Designing a minibinder against PAI 1

The target was protease synthase and sporulation negative regulatory protein PAI 1. Its site combined a helical face rich in aromatic side chains with neighbouring strands and loops, where hydrophobic residues lay among acidic ones.

The target sequence was: MELKKCTVEDLKQLQKISIELFTDTFKDQNTEENLKNYLEEAYNSTQLKQELTNKNSTFFFLSDNEEIVGYLKLNIGEAQTEDIAEDAVEIERIYIRSERKRKGYGTILIEKAEQFVKEKNKKVIWLGVWEENLSALSFYKNKGFIQTSSHSFFMGDDEQTDLIMFKEI

The starting binder, 84 residues long, was: GAEEVKKEVTEYLKEQMRAADMDALRRAVGMVYEEVQKFFEELDGIKDAEGFKKALIKKLFEAAKKSKNPDAKAGYYMIVAFLQ

Backbone model:
């Protein structure tokens, strides 16, 4: 198994996996062609090149036998999606192909993210987890993350709550 | 009418949020929903379903174009695809 830091030469693969992550995440019954075309615009070459060349965002591919089985997007500084701490790394995306989720790849990605905190001379790592994502919560708690805050929004009368999970490295 | 379209979009997004297993993307789409509520208010004068859909799709494309978050862009586009 290999972890590779992405460069602009990985742009096409990053686009492909970004679209796959989105469609894997959401149950969507629209025609595949229409949505695919729109998602190629959302994850277009200009956008991905900007993210790949942004010094405050770093992507890693996890490969097993030359197949990408997961990826990781880590943010520091201004690239973070929330203002948790200056000395923090955010795990914005941690993705494993759905057929591969029980092979220890999640541990490999988390350990890489924790190593990245040290390499960047940061002190903490954080991510957001939906409060009803019990398997992810269990996984992160087992890795030593604790809840420090939460963020909610409403869809009509339905409250959606994400927990901020935090770990000192 | 327009009210049924609002309900259909809202229920569609609730269904997608319930099925989601990637928290960062779920959160990005949730933020999109908050903006969509503002569009519903802005378009309240359009009462027929087809006119409302067309106006809403236009707002969604404009919002996607302005968004700096590609996951939010994808969320806007997911709604556009649903409406078409």
């Amino acid at each position: 198994m290999e972890l590779k830091k992405c460069t602009v030469e990985d742009l096409k693969q990053l686009q492909k996996i970004s679209i796959e992550l989105f469609t894997d995440t959401f149950k969507d019954q629209n025609t595949e062609e229409n949505l695919k075309n729109y998602l190629e615009e959302a994850y277009n070459s200009t956008q991905l090149k900007q993210e790949l060349t942004n010094k405050n965002s770093t992507f890693f591919f996890l490969s097993d036998n030359e197949e990408i089985v997961g990826y990781l997007k880590l943010n520091i500084g201004e690239a973070q999606t929330e203002d948790i701490a200056e000395d923090a790394v955010e795990i914005e995306r941690i993705y494993i192909r759905s057929e591969r989720k029980r092979k220890g790849y999640g541990t490999i990605l988390i350990e890489k993210a924790e190593q990245f905190v040290k390499e960047k001379n940061k002190k903490v790592i954080w991510l957001g987890v939906w409060e009803e994502n019990l398997s992810a919560l269990s996984f992160y708690k087992n890795k030593g993350f604790i809840q420090t805050s939460s963020h909610s929004f409403f869809m009509g009368d339905d409250e959606q709550t994400d927990l901020i999970m935090f770990k000192e490295i | 009418g327009a009210e049924e379209v609002k309900k259909e979009v809202t229920e569609y997004l609730k269904e997608q949020m319930r099925a989601a297993d990637m928290d960062a993307l779920r959160r990005a789409v949730g933020m999109v929903y908050e903006e969509v509520q503002k569009f519903f208010e802005e378009l309240d004068g359009i009462k027929d379903a087809e006119g409302f859909k067309k106006a809403l799709i236009k707002k969604l494309f404009e919002a996607a174009k302005k968004s700096k978050n590609p996951d939010a862009k994808a969320g806007y586009y997911m709604i556009v695809a649903f409406l078409q």

Every structure and outcome here came from a structure prediction model, so real binding may differ.

At the start, binder helix 4 lay along the target's Phe22, Tyr38 and Tyr43, while helices 1 and 2 spanned from target Phe26 to Trp130, Phe153 and Met155. Each variant was made from the working design, meaning the best one so far.

The first variant changed methionine 17 to glutamine, aspartate 23 to leucine and glutamate 34 to histidine, and the modelled interface deteriorated sharply. In helices 1 and 2, the methionine had touched target Phe153 and Met155, the glutamate Phe153, and the aspartate had hydrogen-bonded to the backbone of target Trp130. The variant could not be placed reliably, so its contacts were unknown.

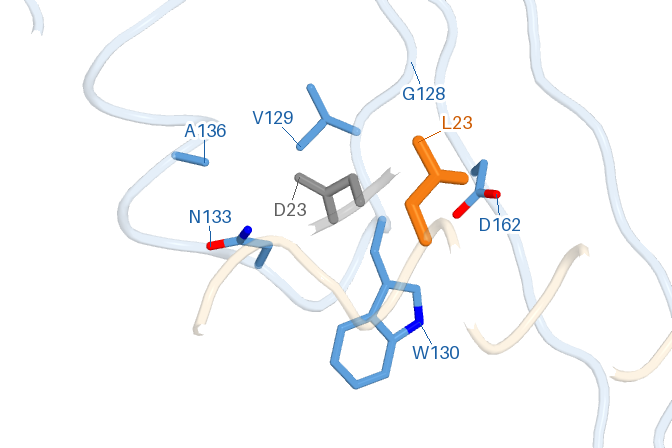
Aspartate 23 to leucine, overlaid on the earlier pose, with the old side chain gray, the new one orange and target residues, including Val129 and Trp130, blue. Dashes in these pictures mark polar contacts in a single prediction; a bond that most other predictions lack is treated as absent in the text.

Changing arginine 27 to glutamate and glutamine 37 to histidine, both in helix 2, made the modelled interface much worse. The arginine had only grazed the target, but the glutamate sat near target Glu82 and Asp162, suggesting repulsion between negative charges. Position 37 made no lasting contact in either form.

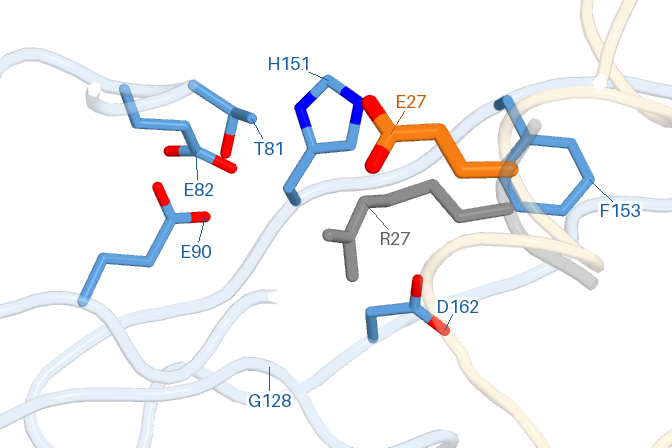
Arginine 27 to glutamate, near target Glu82 and Asp162.

With aspartate 21 to histidine, leucine 25 to isoleucine and aspartate 71 to arginine, the modelled interface deteriorated greatly. The histidine reached target Trp130, but the isoleucine kept only Phe26 from a target patch that included Leu21, Phe22 and Thr25. In helix 4, Asp71 had bonded to target Tyr43 and Arg93. Its replacement paired with target Glu92 but put positive charge beside Arg93, probably a poor exchange.

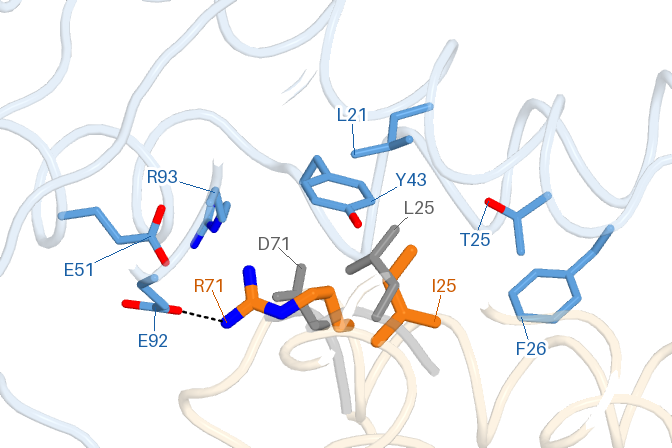
Aspartate 71 to arginine and leucine 25 to isoleucine, with target Phe26, Glu92 and Arg93.

Next came glutamine 16 to tyrosine, alanine 20 to glutamate and valine 29 to isoleucine, and a large deterioration of the modelled interface. Positions 16 and 29 stayed against target Phe26, while loop position 20 left it for target Trp130 and Asn133. A charged residue may have suited that ring poorly, though the contacts gave no clear cause.

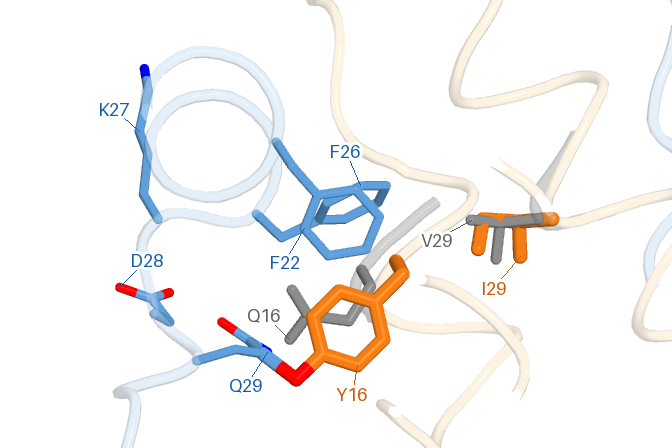
Glutamine 16 to tyrosine and valine 29 to isoleucine, around target Phe26.

After aspartate 21 to threonine, leucine 25 to valine and proline 70 to aspartate, the modelled interface deteriorated severely. Position 21 stayed peripheral, and the shorter valine lost target Leu21 and Phe26. The new aspartate in helix 4 kept the proline's target neighbours, Tyr43 and Gln47, but lay near acidic Glu51. Both thinner packing and repulsion could have contributed.

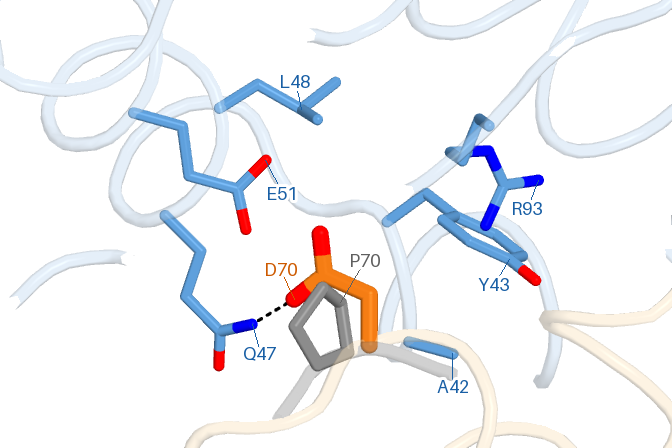
Proline 70 to aspartate, beside target Tyr43, Gln47 and Glu51.

Another variant combined arginine 18 to phenylalanine, valine 29 to phenylalanine and tyrosine 33 to asparagine. Its modelled interface was far worse, with no dependable placement. Arg18 had been marginal, but binder Val29 had rested on target Phe26, and Tyr33 had met target Met155 and hydrogen-bonded to the Gly156 backbone. Crowding at 29 or lost reach at 33 were possible causes.

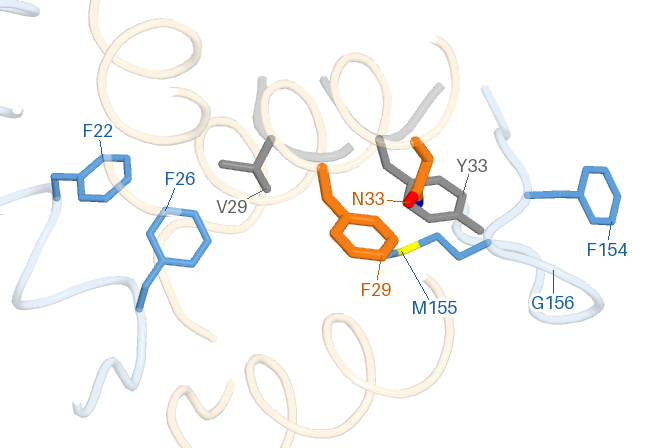
Tyrosine 33 to asparagine and valine 29 to phenylalanine, overlaid on the earlier pose near target Phe26, Met155 and Gly156.

Mutating aspartate 23 to glycine, lysine 47 to leucine and alanine 74 to methionine made the modelled interface deteriorate steeply. The glycine traded a hydrogen bond to target Trp130 for one to Gly128, and loop position 47 stayed out of contact. The methionine added target Leu39 and Ala42 to the alanine's partners, Phe22 and Tyr43. More contact was no guarantee of improvement, and glycine may also have loosened helix 2.

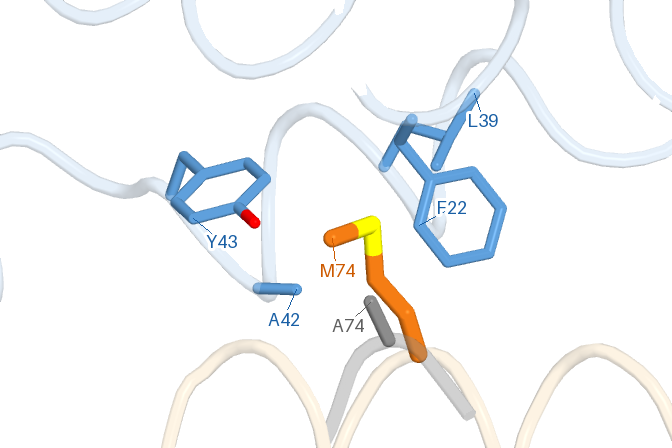
Alanine 74 to methionine, among target Phe22, Leu39, Ala42 and Tyr43.

With glycine 75 to leucine and alanine 81 to leucine, both in helix 4, the modelled interface improved. Where glycine had scarcely reached target Phe22, leucine covered both Phe22 and Phe26. Position 81 extended from target Leu35 to Asn34 and Tyr38 as well. The larger nonpolar side chains probably filled space against the aromatic face, although their shares were not separated. This became the working design.

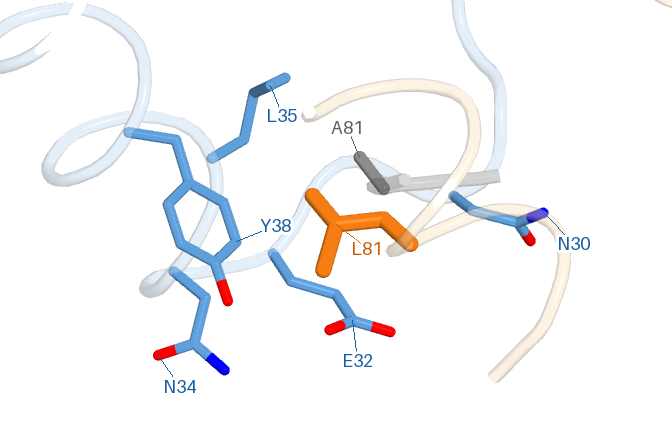
Alanine 81 to leucine, beside target Asn34, Leu35 and Tyr38.

Alanine 24 to serine and arginine 26 to lysine followed, and the modelled interface deteriorated sharply. Position 24 remained marginal. In helix 2, Arg26 had lain against target Trp130, hydrogen-bonded to Gln160 and formed a salt bridge with Asp162. Lysine kept only the tryptophan contact, suggesting that charge alone could not replace arginine's broad hydrogen-bonding tip.

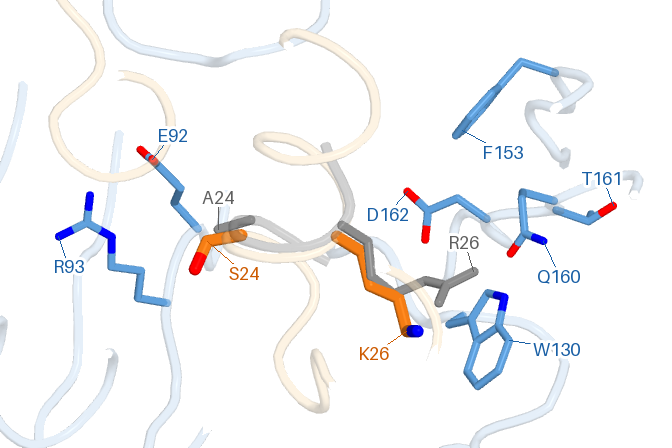
Arginine 26 to lysine and alanine 24 to serine, with target Trp130, Gln160 and Asp162.

Changing leucine 13 to glutamine, arginine 18 to lysine and leucine 75 to glutamate left the modelled interface much poorer and the binder's position uncertain. Leu13 had only brushed target Met155, while binder Arg18 had by now paired with target Asp158. Putting a charge where Leu75 had covered target Phe22 and Phe26 was a plausible cost.

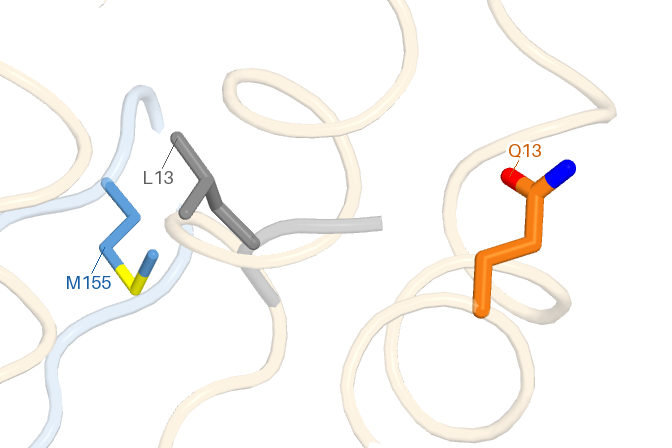
Leucine 13 to glutamine, overlaid on the earlier pose beside target Met155.

With aspartate 21 to lysine and methionine 78 to tyrosine, the modelled interface deteriorated. Loop position 21 stayed at the margin. The tyrosine kept target Phe22 and Phe26 and added Leu35, but binder Leu81 lost target Asn34. Perhaps a rigid ring fitted helix 4's contact face less well than flexible methionine.

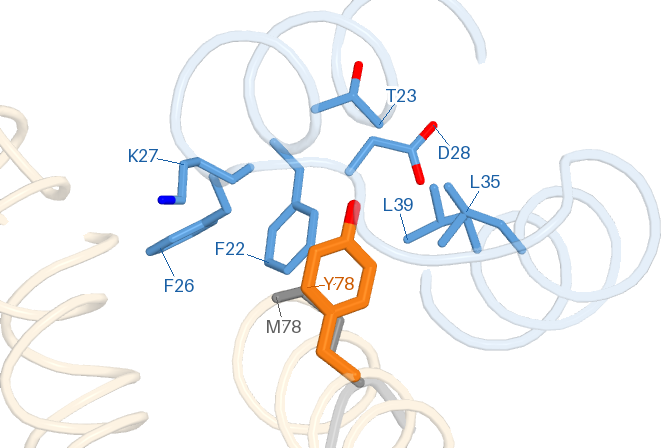
Methionine 78 to tyrosine, among target Phe22, Phe26 and Leu35.

Lysine 14 to serine with leucine 81 to valine left the modelled interface essentially unchanged. In helix 1, the serine gave up target Met155 but hydrogen-bonded to Asp158. The valine retained only target Tyr38, while binder Arg18 gained a salt bridge to target Glu132. Gains may have offset losses, and the working design stayed as it was.

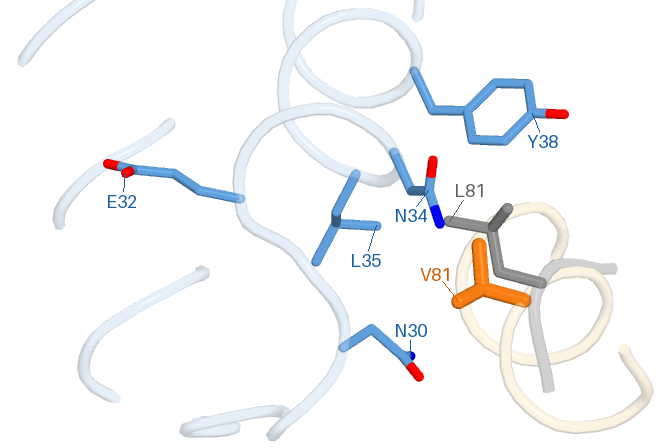
Leucine 81 to valine, near target Asn34, Leu35 and Tyr38.

Next came glutamine 16 to leucine, aspartate 23 to tyrosine and glycine 30 to arginine, and the modelled interface improved. The leucine kept target Phe26 and added Gln29. The aspartate had by then hydrogen-bonded to target His151 but sat near acidic Asp162. Tyrosine instead hydrogen-bonded to target Glu82 and lay against Gly128, Asp162 and Ile164. The arginine reached target Phe153 from a previously idle position. Less repulsion and fuller packing may both have helped, and all three mutations entered the working design.

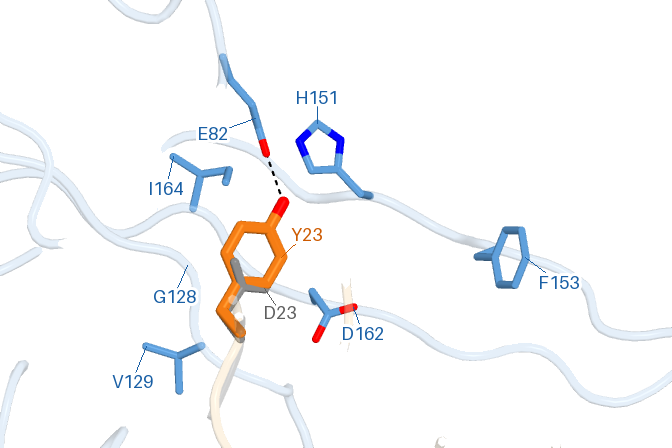
Aspartate 23 to tyrosine, among target Glu82, Gly128, Asp162 and Ile164.

A further variant carried arginine 30 to lysine, glutamate 34 to lysine and alanine 74 to phenylalanine. The modelled interface deteriorated. Both lysines kept target Phe153, and Lys30 added a salt bridge to target Asp162. The phenylalanine spread beyond target Phe22 to Leu35, Tyr38 and Leu39, while binder Met78 lost target Leu35, hinting at competition for space.

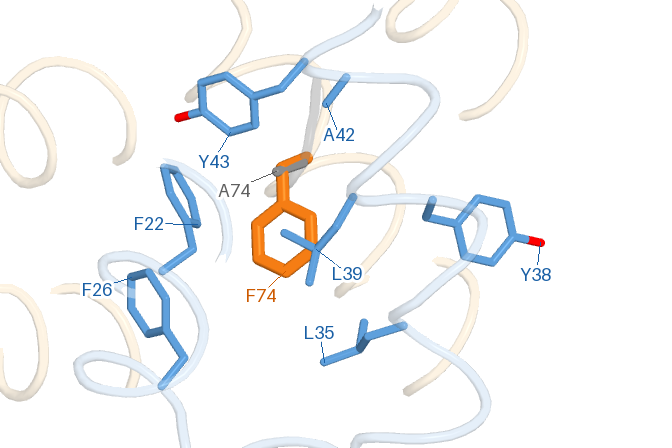
Alanine 74 to phenylalanine, among target Phe22, Leu35, Tyr38 and Leu39.

After lysine 14 to arginine, proline 70 to leucine and alanine 74 to histidine, the modelled interface deteriorated greatly. The arginine exchanged a salt bridge with target Asp157 for a hydrogen bond to the Met155 backbone. The leucine added target Leu48, and the histidine added Leu39, Ala42 and Tyr43. Bulk at 74 was again a suspect, though never tested alone.

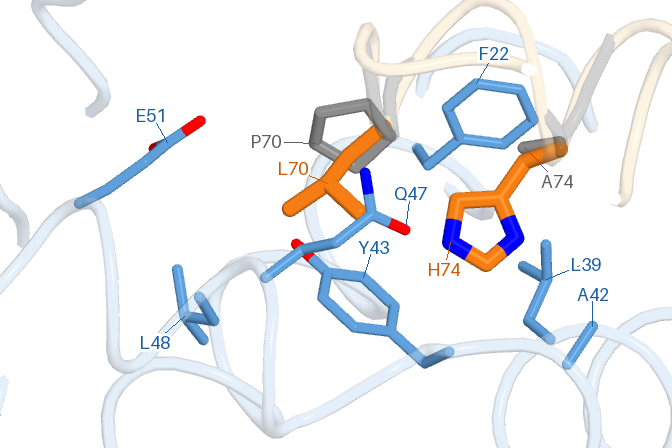
Proline 70 to leucine and alanine 74 to histidine, with target Phe22, Tyr43 and Leu48.

Mutating arginine 26 to asparagine, glutamate 34 to phenylalanine and aspartate 71 to isoleucine made the modelled interface deteriorate. Position 34 still met target Phe153. However, the asparagine lost the bonds to target Gln160 and Asp162, and the isoleucine those to Tyr43 and Arg93. Removing these polar anchors was the likely cost.

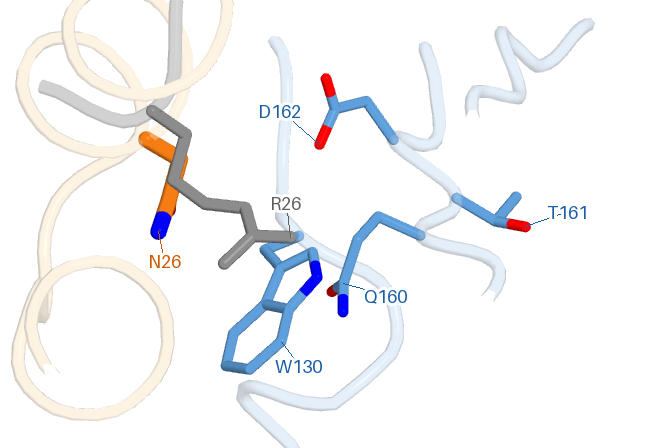
Arginine 26 to asparagine, near target Trp130, Gln160 and Asp162.

Alanine 20 to methionine, aspartate 21 to asparagine and arginine 26 to threonine brought a large deterioration of the modelled interface. In the loop, the methionine kept target Phe26 and added Thr25, while position 21 lost its backbone hydrogen bond to target Asn133. Threonine touched target Trp130 and Asp162 without arginine's hydrogen bond or salt bridge, again suggesting that those mattered.

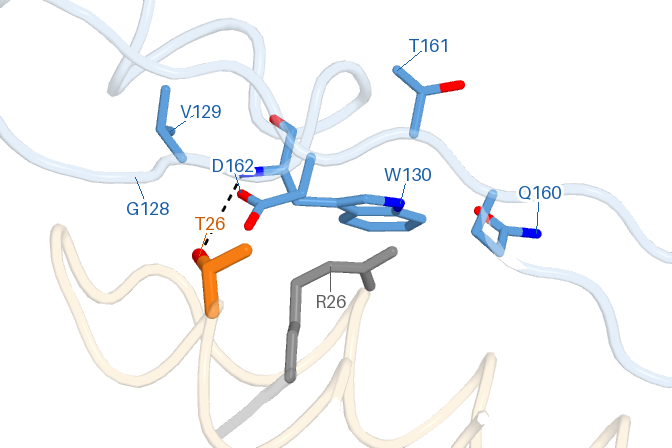
Arginine 26 to threonine, near target Trp130, Gln160 and Asp162.

With leucine 13 to isoleucine and leucine 75 to isoleucine, the modelled interface held about steady. Position 13 still only grazed target Met155, and position 75 still covered target Phe22 and Phe26, which apparently accepted either nonpolar shape. Neither mutation was kept.

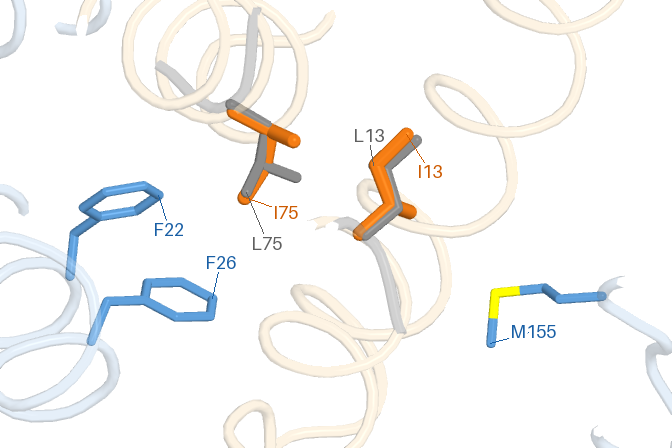
Leucine 75 to isoleucine and leucine 13 to isoleucine, with target Phe22, Phe26 and Met155.

The best design therefore carried glutamine 16 to leucine, aspartate 23 to tyrosine, glycine 30 to arginine, glycine 75 to leucine and alanine 81 to leucine. Its modelled interface was greatly improved over the start and was predicted with confidence.

Its sequence was: GAEEVKKEVTEYLKELMRAADMYALRRAVRMVYEEVQKFFEELDGIKDAEGFKKALIKKLFEAAKKSKNPDAKALYYMIVLFLQ

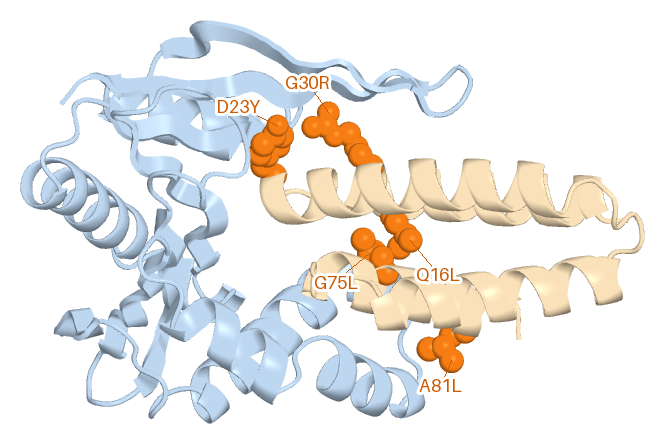
The final complex, with the target pale blue, the binder pale orange and side chains that differ from the start as orange spheres.

Because mutations always came in groups, the preferences of single positions remained inferences. On the target's helical face, the predictions favored nonpolar cover for Phe22 and Phe26, supplied by binder Leu16, Leu25, Met78 and leucine or isoleucine at 75, with leucine or valine at 81 against target Tyr38. Toward the strands, they favored tyrosine at 23 beside target Glu82, and binder Arg30 and Tyr33 over target Phe153. They also favored two charged anchors, binder Arg26 facing target Gln160 and Asp162, and binder Asp71 facing target Tyr43 and Arg93. They disfavored variants that replaced either anchor, put an acid at binder position 27 or 75, exchanged Leu25 or Pro70, or enlarged Ala74, even when the larger side chain touched more of the target.